The target is a bacterial ABM domain-containing protein with this sequence: MIRLNVFIQVEKSCRDKVLDIARKLTECSLKEPGCVAYDIFESSTRPDVLMICETWKDADALSIHEQTAHFVSYVGKMKELSEMKLEKFNF

The starting nanobody, numbered sequentially along its chain, is: QVQLQESGGGLVQPGGSLRLSCAASGFTFSKHIMNWVRQAPEKGLEWVSAISGDGRNTYYKDSVKGRFTVSRDNAKNTLYLQMNSLKPEDAAQYYCAKDYYGLINDDDYRGQGTQVTVSS

In silico complex, binder last:
């Protein structure tokens, strides 16, 4: 399986918009057959930090995810509004 | 081994056009989203455009939308960027990159880049 922790640093003025986009991305991603877990989290101590946690069955499932219309559109928009950093783990 | 090689950069006047190419090998090209990113002097990497493996989904940064067109030829394992109506702010080293999460993290695969210079 593949675990992704996507850390998002976003200015206060863009936070609500990025969070709304991330919620829509979460809804769409959970419908993908290869998606084991997907959710959006807010840091309780750092108001400018969000995190998307993802678990995918394998590398093929993640590749399919990256090609979906919802990924390309929503992640593209979030990248324009925030800074994103990724931690990737195989287990 | 993944290899990406960009070409087609050059010097062009404002309003001009260039077509960039990226030759890919070492992976199943048609299964992966491909990206164009750029870096101007003293700036970080900027995501410019992306295209899904089957070519059906594309993304463009707002500042290039309507001027740039990303495409791919999966039979030739080649990614393209058609750049029209070029502006001085488009001047940068352009890279192609495999997979979108690769643009965010150290596991990324990208080529050595090709220089685009826009001057009057």
């Amino acid at each position: 399986m593949i675990r992704l922790n996507v850390f998002i640093q976003v200015e206060k003025s863009c936070r609500d918009k990025v969070l709304d986009i991330a919620r829509k991305l979460t809804e769409c991603s959970l419908k993908e057959p290869g998606c084991v877990a997907y959710d959006i989290f807010e840091s309780s101590t750092r108001p400018d930090v969000l995190m998307i946690c993802e678990t995918w069955k394998d590398a093929d499932a993640l590749s399919i995810h990256e090609q979906t219309a919802h990924f390309v559109s929503y992640v593209g928009k979030m990248k324009e509004l925030s800074e994103m950093k990724l931690e990737k783990f195989n287990f | 081994q993944v290899q990406l090689q960009e070409s087609g950069g050059g010097l062009v006047q404002p309003g001009g056009s260039l077509r960039l190419s990226c030759a890919a090998s070492g992976f199943t090209f048609s299964k992966h989203i491909m990206n164009w990113v750029r870096q101007a002097p003293e700036k970080g990497l900027e995501w410019v455009s992306a295209i899904s493996g089957d070519g059906r989904n594309t993304y463009y940064k707002d500042s290039v939308k309507g001027r740039f067109t990303v495409s791919r030829d999966n039979a030739k394992n080649t990614l393209y960027l058609q750049m029209n109506s070029l502006k001085p702010e488009d001047a940068a080293q352009y890279y192609c990159a495999k997979d979108y999460y690769g643009l965010i993290n150290d596991d990324d695969y990208r080529g050595q880049g090709t220089q685009v210079t826009v001057s009057s």

Every structure here is computed, and each change in binding comes from how a prediction model rates the interface, with nothing measured.

The first mutant puts histidine in place of the nanobody's Asn57 and serine in place of its Tyr100, and it is predicted to bind far more weakly than the start. Asn57, in CDR2, hydrogen bonds to the backbone of target Gln67 and rests against Ala69 and Val72. Tyr100, in CDR3, lies against target Phe71, Val75 and Lys79. With both changed, the nanobody cannot be placed reliably, and the loss cannot be pinned on either mutation.

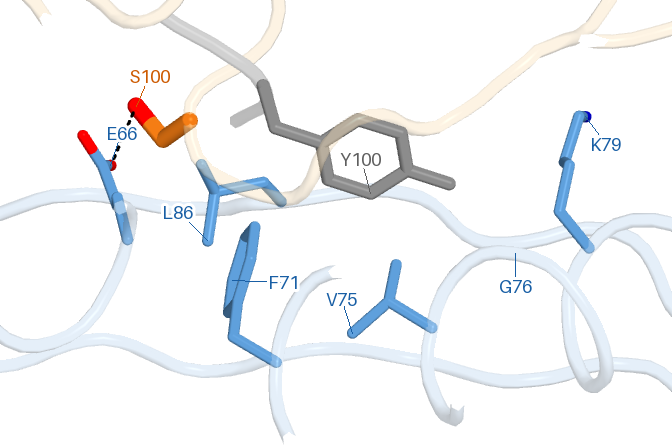
Serine in place of Tyr100 near target Phe71, Val75 and Lys79, with the old side chain gray, the new one orange and target residues blue. Only one of the repeated predictions is pictured each time, with dashes for its possible hydrogen bonds; the description keeps to bonds found in a majority of the models.

Methionine in place of Gly53, together with tyrosine in place of Asp99, is predicted to impair binding severely. Gly53 in CDR2 uses its backbone to hydrogen bond with target Gln67, while Asp99 in CDR3 sits near the like charge of target Glu66. Removing that repulsion sounds helpful, but any benefit is hidden in a mutant with no dependable binding geometry.

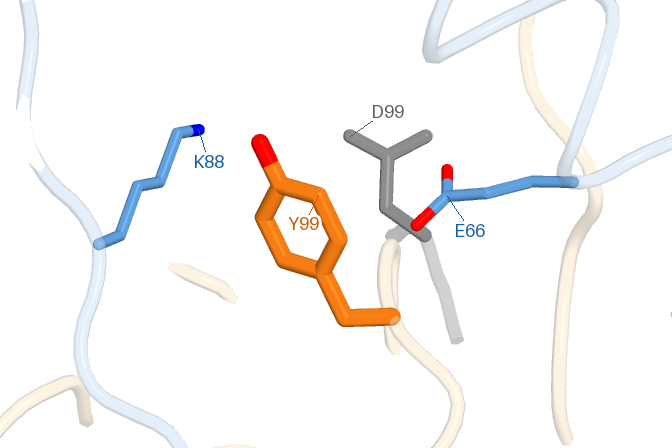
Tyrosine in place of Asp99, overlaid on the earlier pose, with target Glu66 and Lys88.

With proline in place of Ile33 and asparagine in place of Tyr59, the nanobody is expected to be a weaker binder. Ile33 in CDR1 touches target Glu66, and Tyr59 in CDR2 lies over target Gly76, hydrogen bonding to its backbone and to Glu80. The mutant's placement is uncertain. Asparagine may be too short to cover that stretch of helix, or proline may strain the nanobody's backbone.

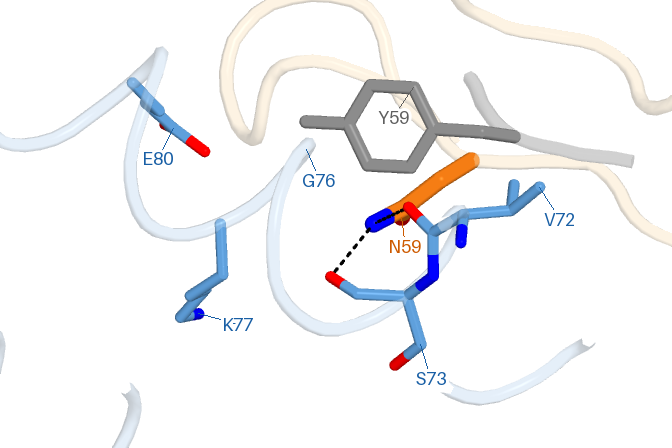
Asparagine in place of Tyr59, with target Gly76, Lys77 and Glu80.

Asparagine in place of His32 leaves predicted binding about the same. This CDR1 histidine only grazes target Ser63 and Gln67, and the asparagine makes no lasting contact, so there seems to be little to lose here. The starting design remains the current lead.

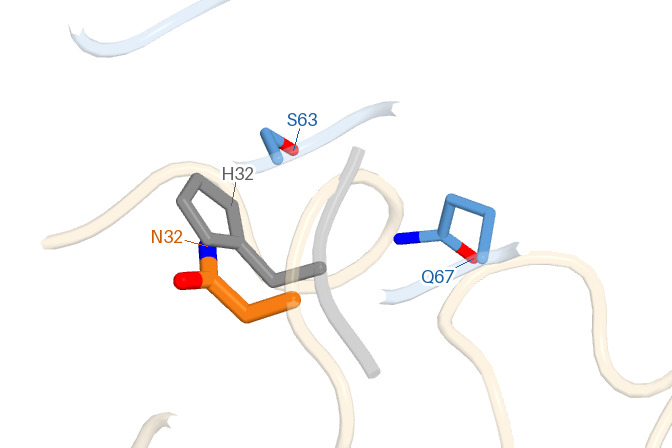
Asparagine in place of His32, with target Ser63 and Gln67.

Taken alone, methionine in place of Gly53 gives a mutant predicted to bind much more weakly. No reliable complex emerges, so this mutation is damaging even without a change at Asp99. Glycine brings the CDR2 backbone close enough to hydrogen bond with target Gln67, and a side chain probably crowds that approach or alters the turn of the loop.

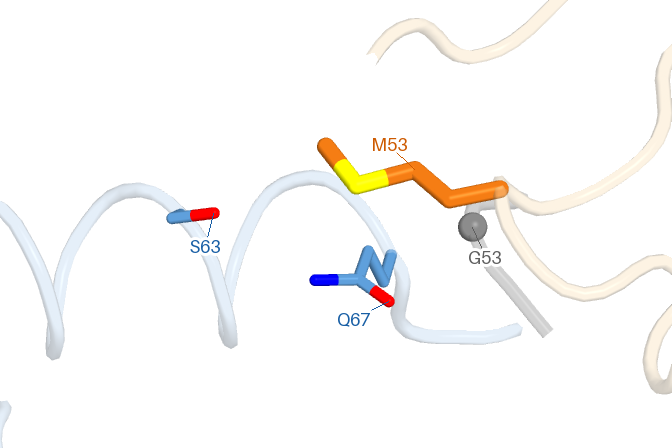
Methionine in place of Gly53, with target Ser63 and Gln67.

Isoleucine in place of Gly102, along with valine in place of Ile104, is predicted to improve binding greatly. Before, Gly102 has no persistent contact and Ile104 leans on target Lys85 and Leu86. Now both CDR3 positions form backbone-to-backbone hydrogen bonds with Leu86, and Val104 also reaches target Glu87. Since Leu86 lies in a strand and beta-branched residues favor extended backbones, the loop plausibly pairs with that strand, though neither mutation can take sole credit.

Elsewhere, nanobody Asp54 and Tyr100 gain contacts with target Gln67 and Val72 respectively, while framework Trp47 leaves target Gly76 and Asp62 loses its backbone hydrogen bond to target Glu80. This mutant becomes the current lead.

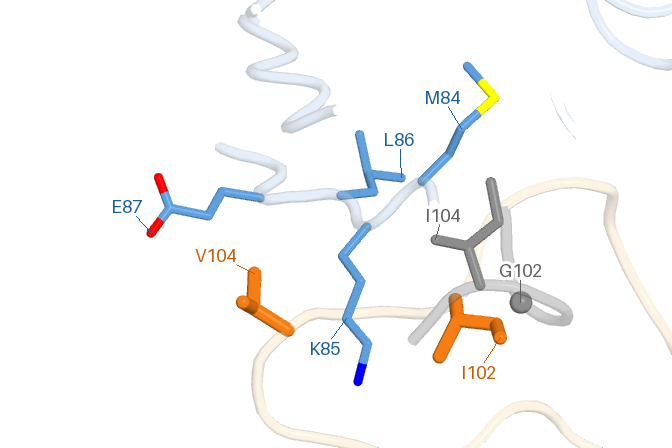
Isoleucine in place of Gly102 and valine in place of Ile104 beside target Met84 to Glu87, with the old binder overlaid on the new pose.

A mutant with proline in place of Asn57 and valine in place of Tyr100 is expected to be a far weaker binder than the current lead. In the lead, Tyr100 spreads over the target helix from Phe71 to Lys79, and Asn57 bonds to the backbone of target Gln67. Proline cannot offer that hydrogen bond, which may be part of the trouble, but the mutant's structure is too uncertain to say.

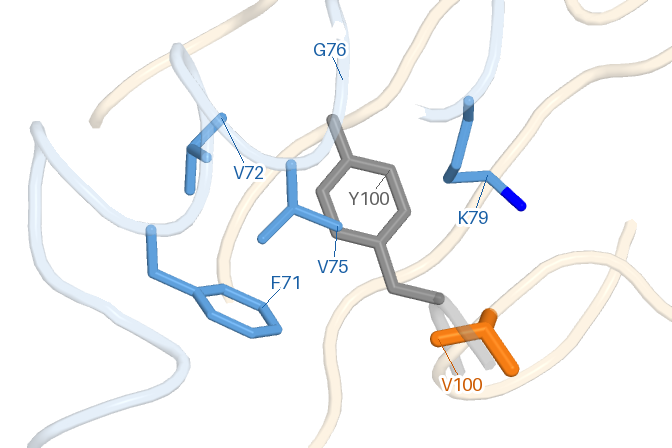
Valine in place of Tyr100, overlaid on the earlier pose, with target Phe71, Val75 and Lys79.

Combining leucine in place of Ile33 with lysine in place of Tyr100 is predicted to impair binding sharply. Ile33 only brushes target Glu66, Phe71 and Val72 in the current lead, whereas Tyr100 is closely engaged. Lysine would bring a positive charge to a largely nonpolar patch beside target Lys79. That is a reasonable suspect, although there is no trustworthy pose and the leucine may contribute.

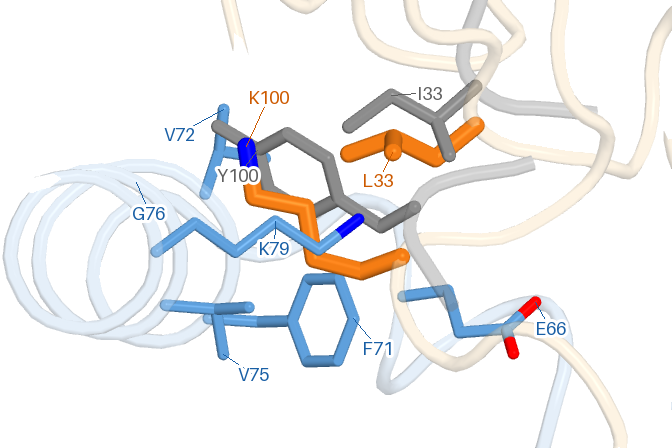
Lysine in place of Tyr100 and leucine in place of Ile33, with target Glu66, Phe71 and Lys79.

With glutamate in place of Asp106, the nanobody is predicted to bind more weakly. Neither residue holds a contact with the target from this CDR3 position. Nanobody Tyr59 does stop resting against target Glu80, but the local contacts do not explain the result.

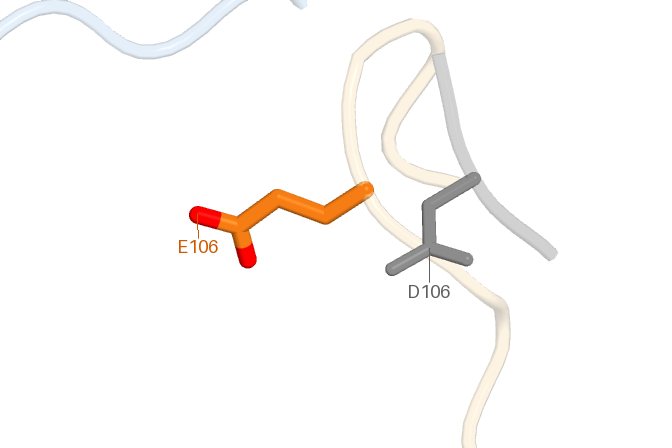
Glutamate in place of Asp106, with the old binder overlaid on the new pose and no target residue close enough to draw.

Glutamate in place of Ile102 plus glycine in place of Val104 is expected to make a much weaker binder. Both backbone hydrogen bonds to target Leu86 disappear, as does the packing of nanobody residues 103 and 104 along that strand. Tyr59 also loses its packing against target Glu80, and a new salt bridge from framework Lys61 to Glu80 does not compensate. This supports the idea that strand pairing depends on side chains that keep CDR3 extended.

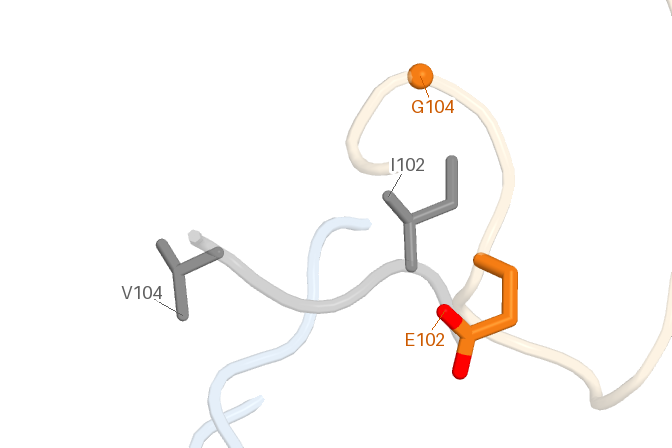
Glutamate in place of Ile102 and glycine in place of Val104, with the old binder overlaid on the new pose and no target residues drawn.

Serine in place of Leu103 is predicted to improve binding. The leucine lies against target Leu86, while the serine hardly reaches it, so the contacts give no clear reason for the gain. Perhaps a small polar residue sits more comfortably between the two CDR3 positions that bond to the strand. Ser103 joins Ile102 and Val104 in the current lead.

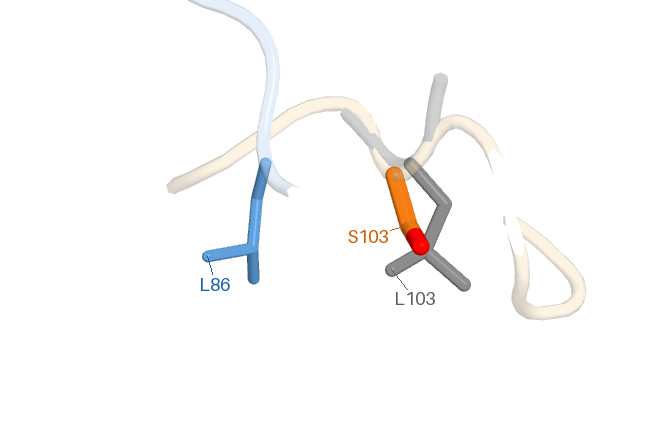
Serine in place of Leu103, with target Leu86.

The mutant carrying tryptophan in place of Tyr59 is predicted to bind far more weakly. Tyrosine fits against target Gly76, Lys77 and Glu80, with hydrogen bonds to the Gly76 backbone and to Glu80. Tryptophan yields no convincing arrangement on the target, possibly because its ring is too large for this close fit and lacks the hydroxyl.

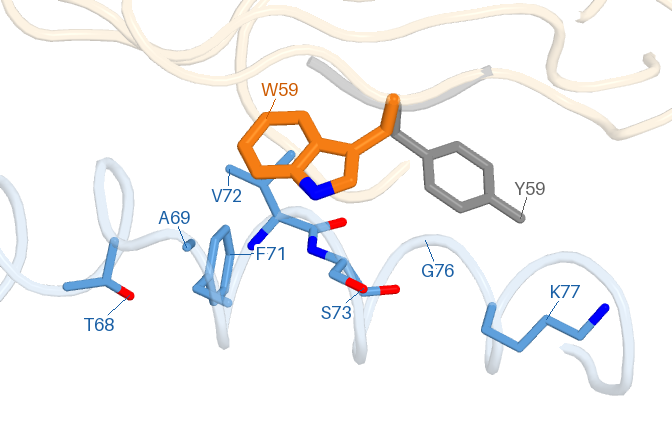
Tryptophan in place of Tyr59, overlaid on the earlier pose, with target Val72, Gly76 and Lys77.

Putting isoleucine in place of Tyr100 is predicted to impair binding. Isoleucine still touches target Phe71, Val75 and Lys79 and keeps the backbone hydrogen bond to Lys79, but it gives up tyrosine's bonds to the backbone of target Val72 and Gly76. Nanobody Tyr59 loses its own bond to Gly76, while Trp47 and Asp62 regain their contacts with target Gly76 and Glu80. Nonpolar packing alone seems not to be what this position needs.

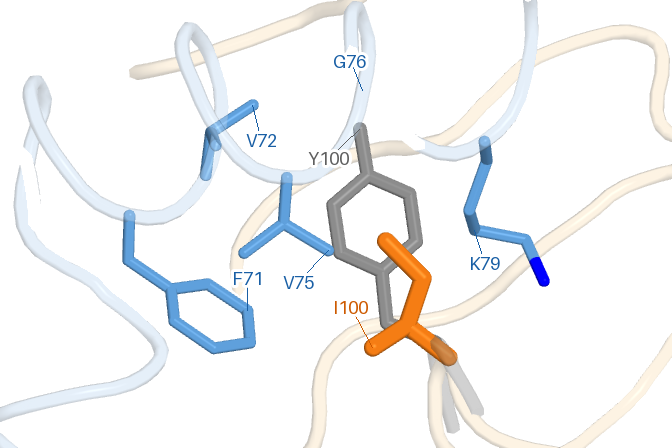
Isoleucine in place of Tyr100, with target Phe71, Val72, Val75, Gly76 and Lys79.

With serine in place of Tyr100, the nanobody is expected to be a stronger binder. Serine keeps only the contact with target Phe71 and the backbone hydrogen bond to Lys79, and Tyr59 again loses its bond to target Gly76. In return, nanobody Asn35 hydrogen bonds to Lys79, Lys61 meets target Glu80, and the Asp62 backbone bonds to Glu80. A small polar residue may let these other positions settle against the helix.

Ser100 is carried into the current lead. Its success casts suspicion on His57 in the first mutant, though CDR3 differs between the two backgrounds.

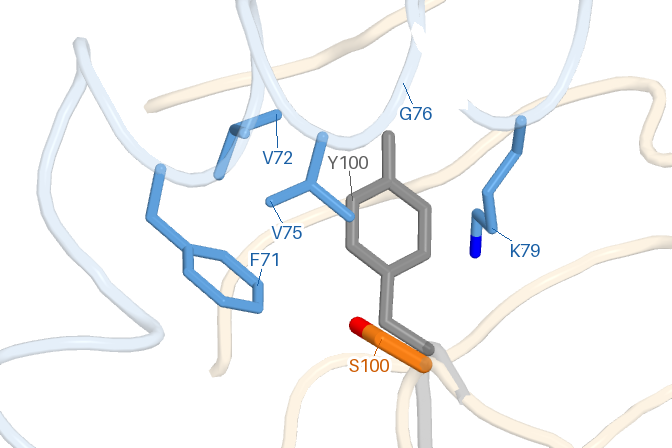
Serine in place of Tyr100, with target Phe71, Val72, Val75, Gly76 and Lys79.

Leucine in place of Tyr101 is predicted to impair binding heavily. This CDR3 tyrosine sits among target Val6, Phe71, Val75, Met84 and Leu86, a hydrophobic cluster where helix meets sheet. Leucine retains the strand contacts and touches target Lys79, but loses Phe71 and Val75. The longer aromatic side chain appears necessary to span both sides.

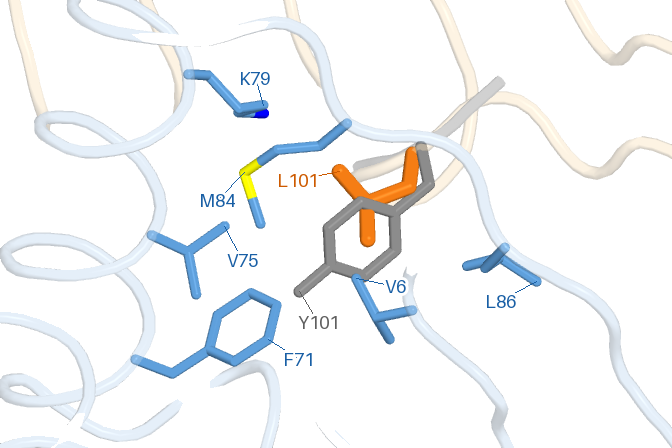
Leucine in place of Tyr101, with target Val6, Phe71, Val75, Met84 and Leu86.

Threonine in place of Asn57 is expected to give a far weaker binder. The asparagine bonds to the backbone of target Gln67 while nestling against Ala69 and Val72, and the threonine mutant cannot be positioned with any certainty. Threonine is polar too, but shorter and branched, so the reach and geometry of the amide probably matter.

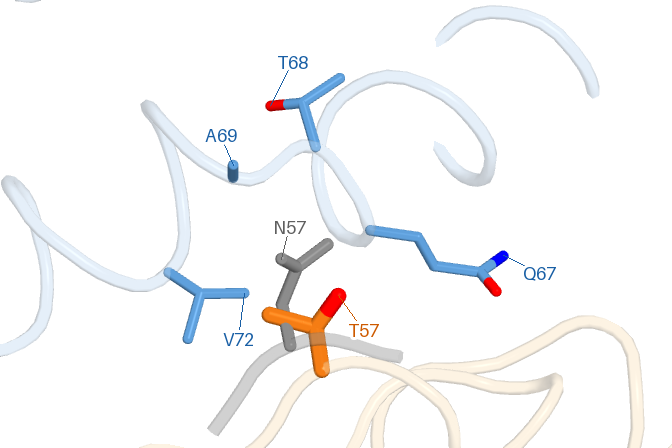
Threonine in place of Asn57, with target Gln67, Thr68, Ala69 and Val72.

A mutant pairing leucine in place of Ile33 with proline in place of Ile102 is predicted to bind more weakly. Ile33 now touches target Glu66 and Phe71, and leucine keeps only Phe71. Pro102 preserves the backbone hydrogen bond with target Leu86, presumably through its carbonyl. Either the lost packing or proline's constraint on the loop could be responsible.

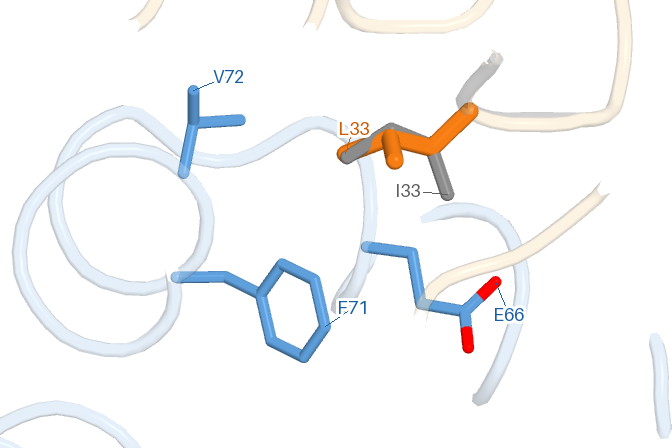
Leucine in place of Ile33, with target Glu66, Phe71 and Val72.

Together, serine in place of Gly53 and tryptophan in place of Asn57 are predicted to impair binding greatly. In the current lead, Gly53 just skims target Gln67, and Asn57 bonds to that residue's backbone. The mutant has no well-defined place on the target. Both mutations add bulk where CDR2 approaches closely, and either could be the cause.

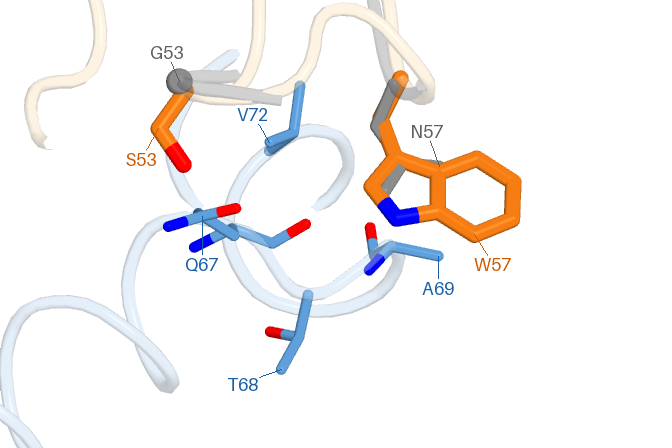
Tryptophan in place of Asn57 and serine in place of Gly53, overlaid on the earlier pose, with target Gln67, Ala69 and Val72.

With arginine in place of Asn35, the nanobody is expected to be a much weaker binder. This CDR1 position trades a hydrogen bond to target Lys79 for a positive charge close to that lysine. Repulsion is the likely explanation, and Tyr59 recovering its bond to the backbone of target Gly76 does not offset it.

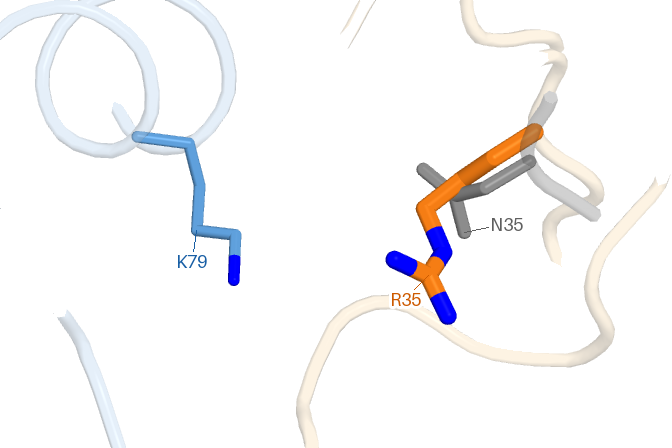
Arginine in place of Asn35, with target Lys79.

The best design overall carries Ser100, Ile102, Ser103 and Val104, all in CDR3. It is predicted to bind far more tightly than the start, with a confidently modelled interface. Its sequence is: QVQLQESGGGLVQPGGSLRLSCAASGFTFSKHIMNWVRQAPEKGLEWVSAISGDGRNTYYKDSVKGRFTVSRDNAKNTLYLQMNSLKPEDAAQYYCAKDSYISVNDDDYRGQGTQVTVSS

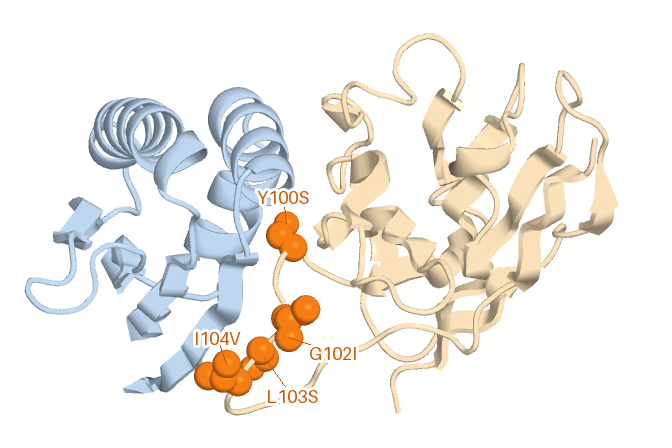
The final complex, with the target pale blue, the nanobody pale orange and the side chains that differ from the start as orange spheres.

For this target, the predictions favor a CDR3 that pairs its backbone with the strand at target Leu86, here using beta-branched isoleucine and valine at 102 and 104, with serine preferred over leucine between them. Position 101 does better with tyrosine than leucine, its ring bridging the hydrophobic cluster around target Phe71 and Leu86. At 100, small polar serine beats tyrosine, which beats isoleucine, so more contact is not automatically better.

Along the target's helices, the predictions favor keeping the nanobody's glycine at 53, asparagine at 57 for the backbone of target Gln67, tyrosine at 59 for target Gly76 and Glu80, and neutral asparagine at 35 for target Lys79. They argue against extra bulk at those CDR2 positions, positive charge near Lys79, and glutamate with glycine in the strand-pairing segment. Even conservative swaps, such as threonine at 57 or glutamate at 106, are predicted to weaken binding.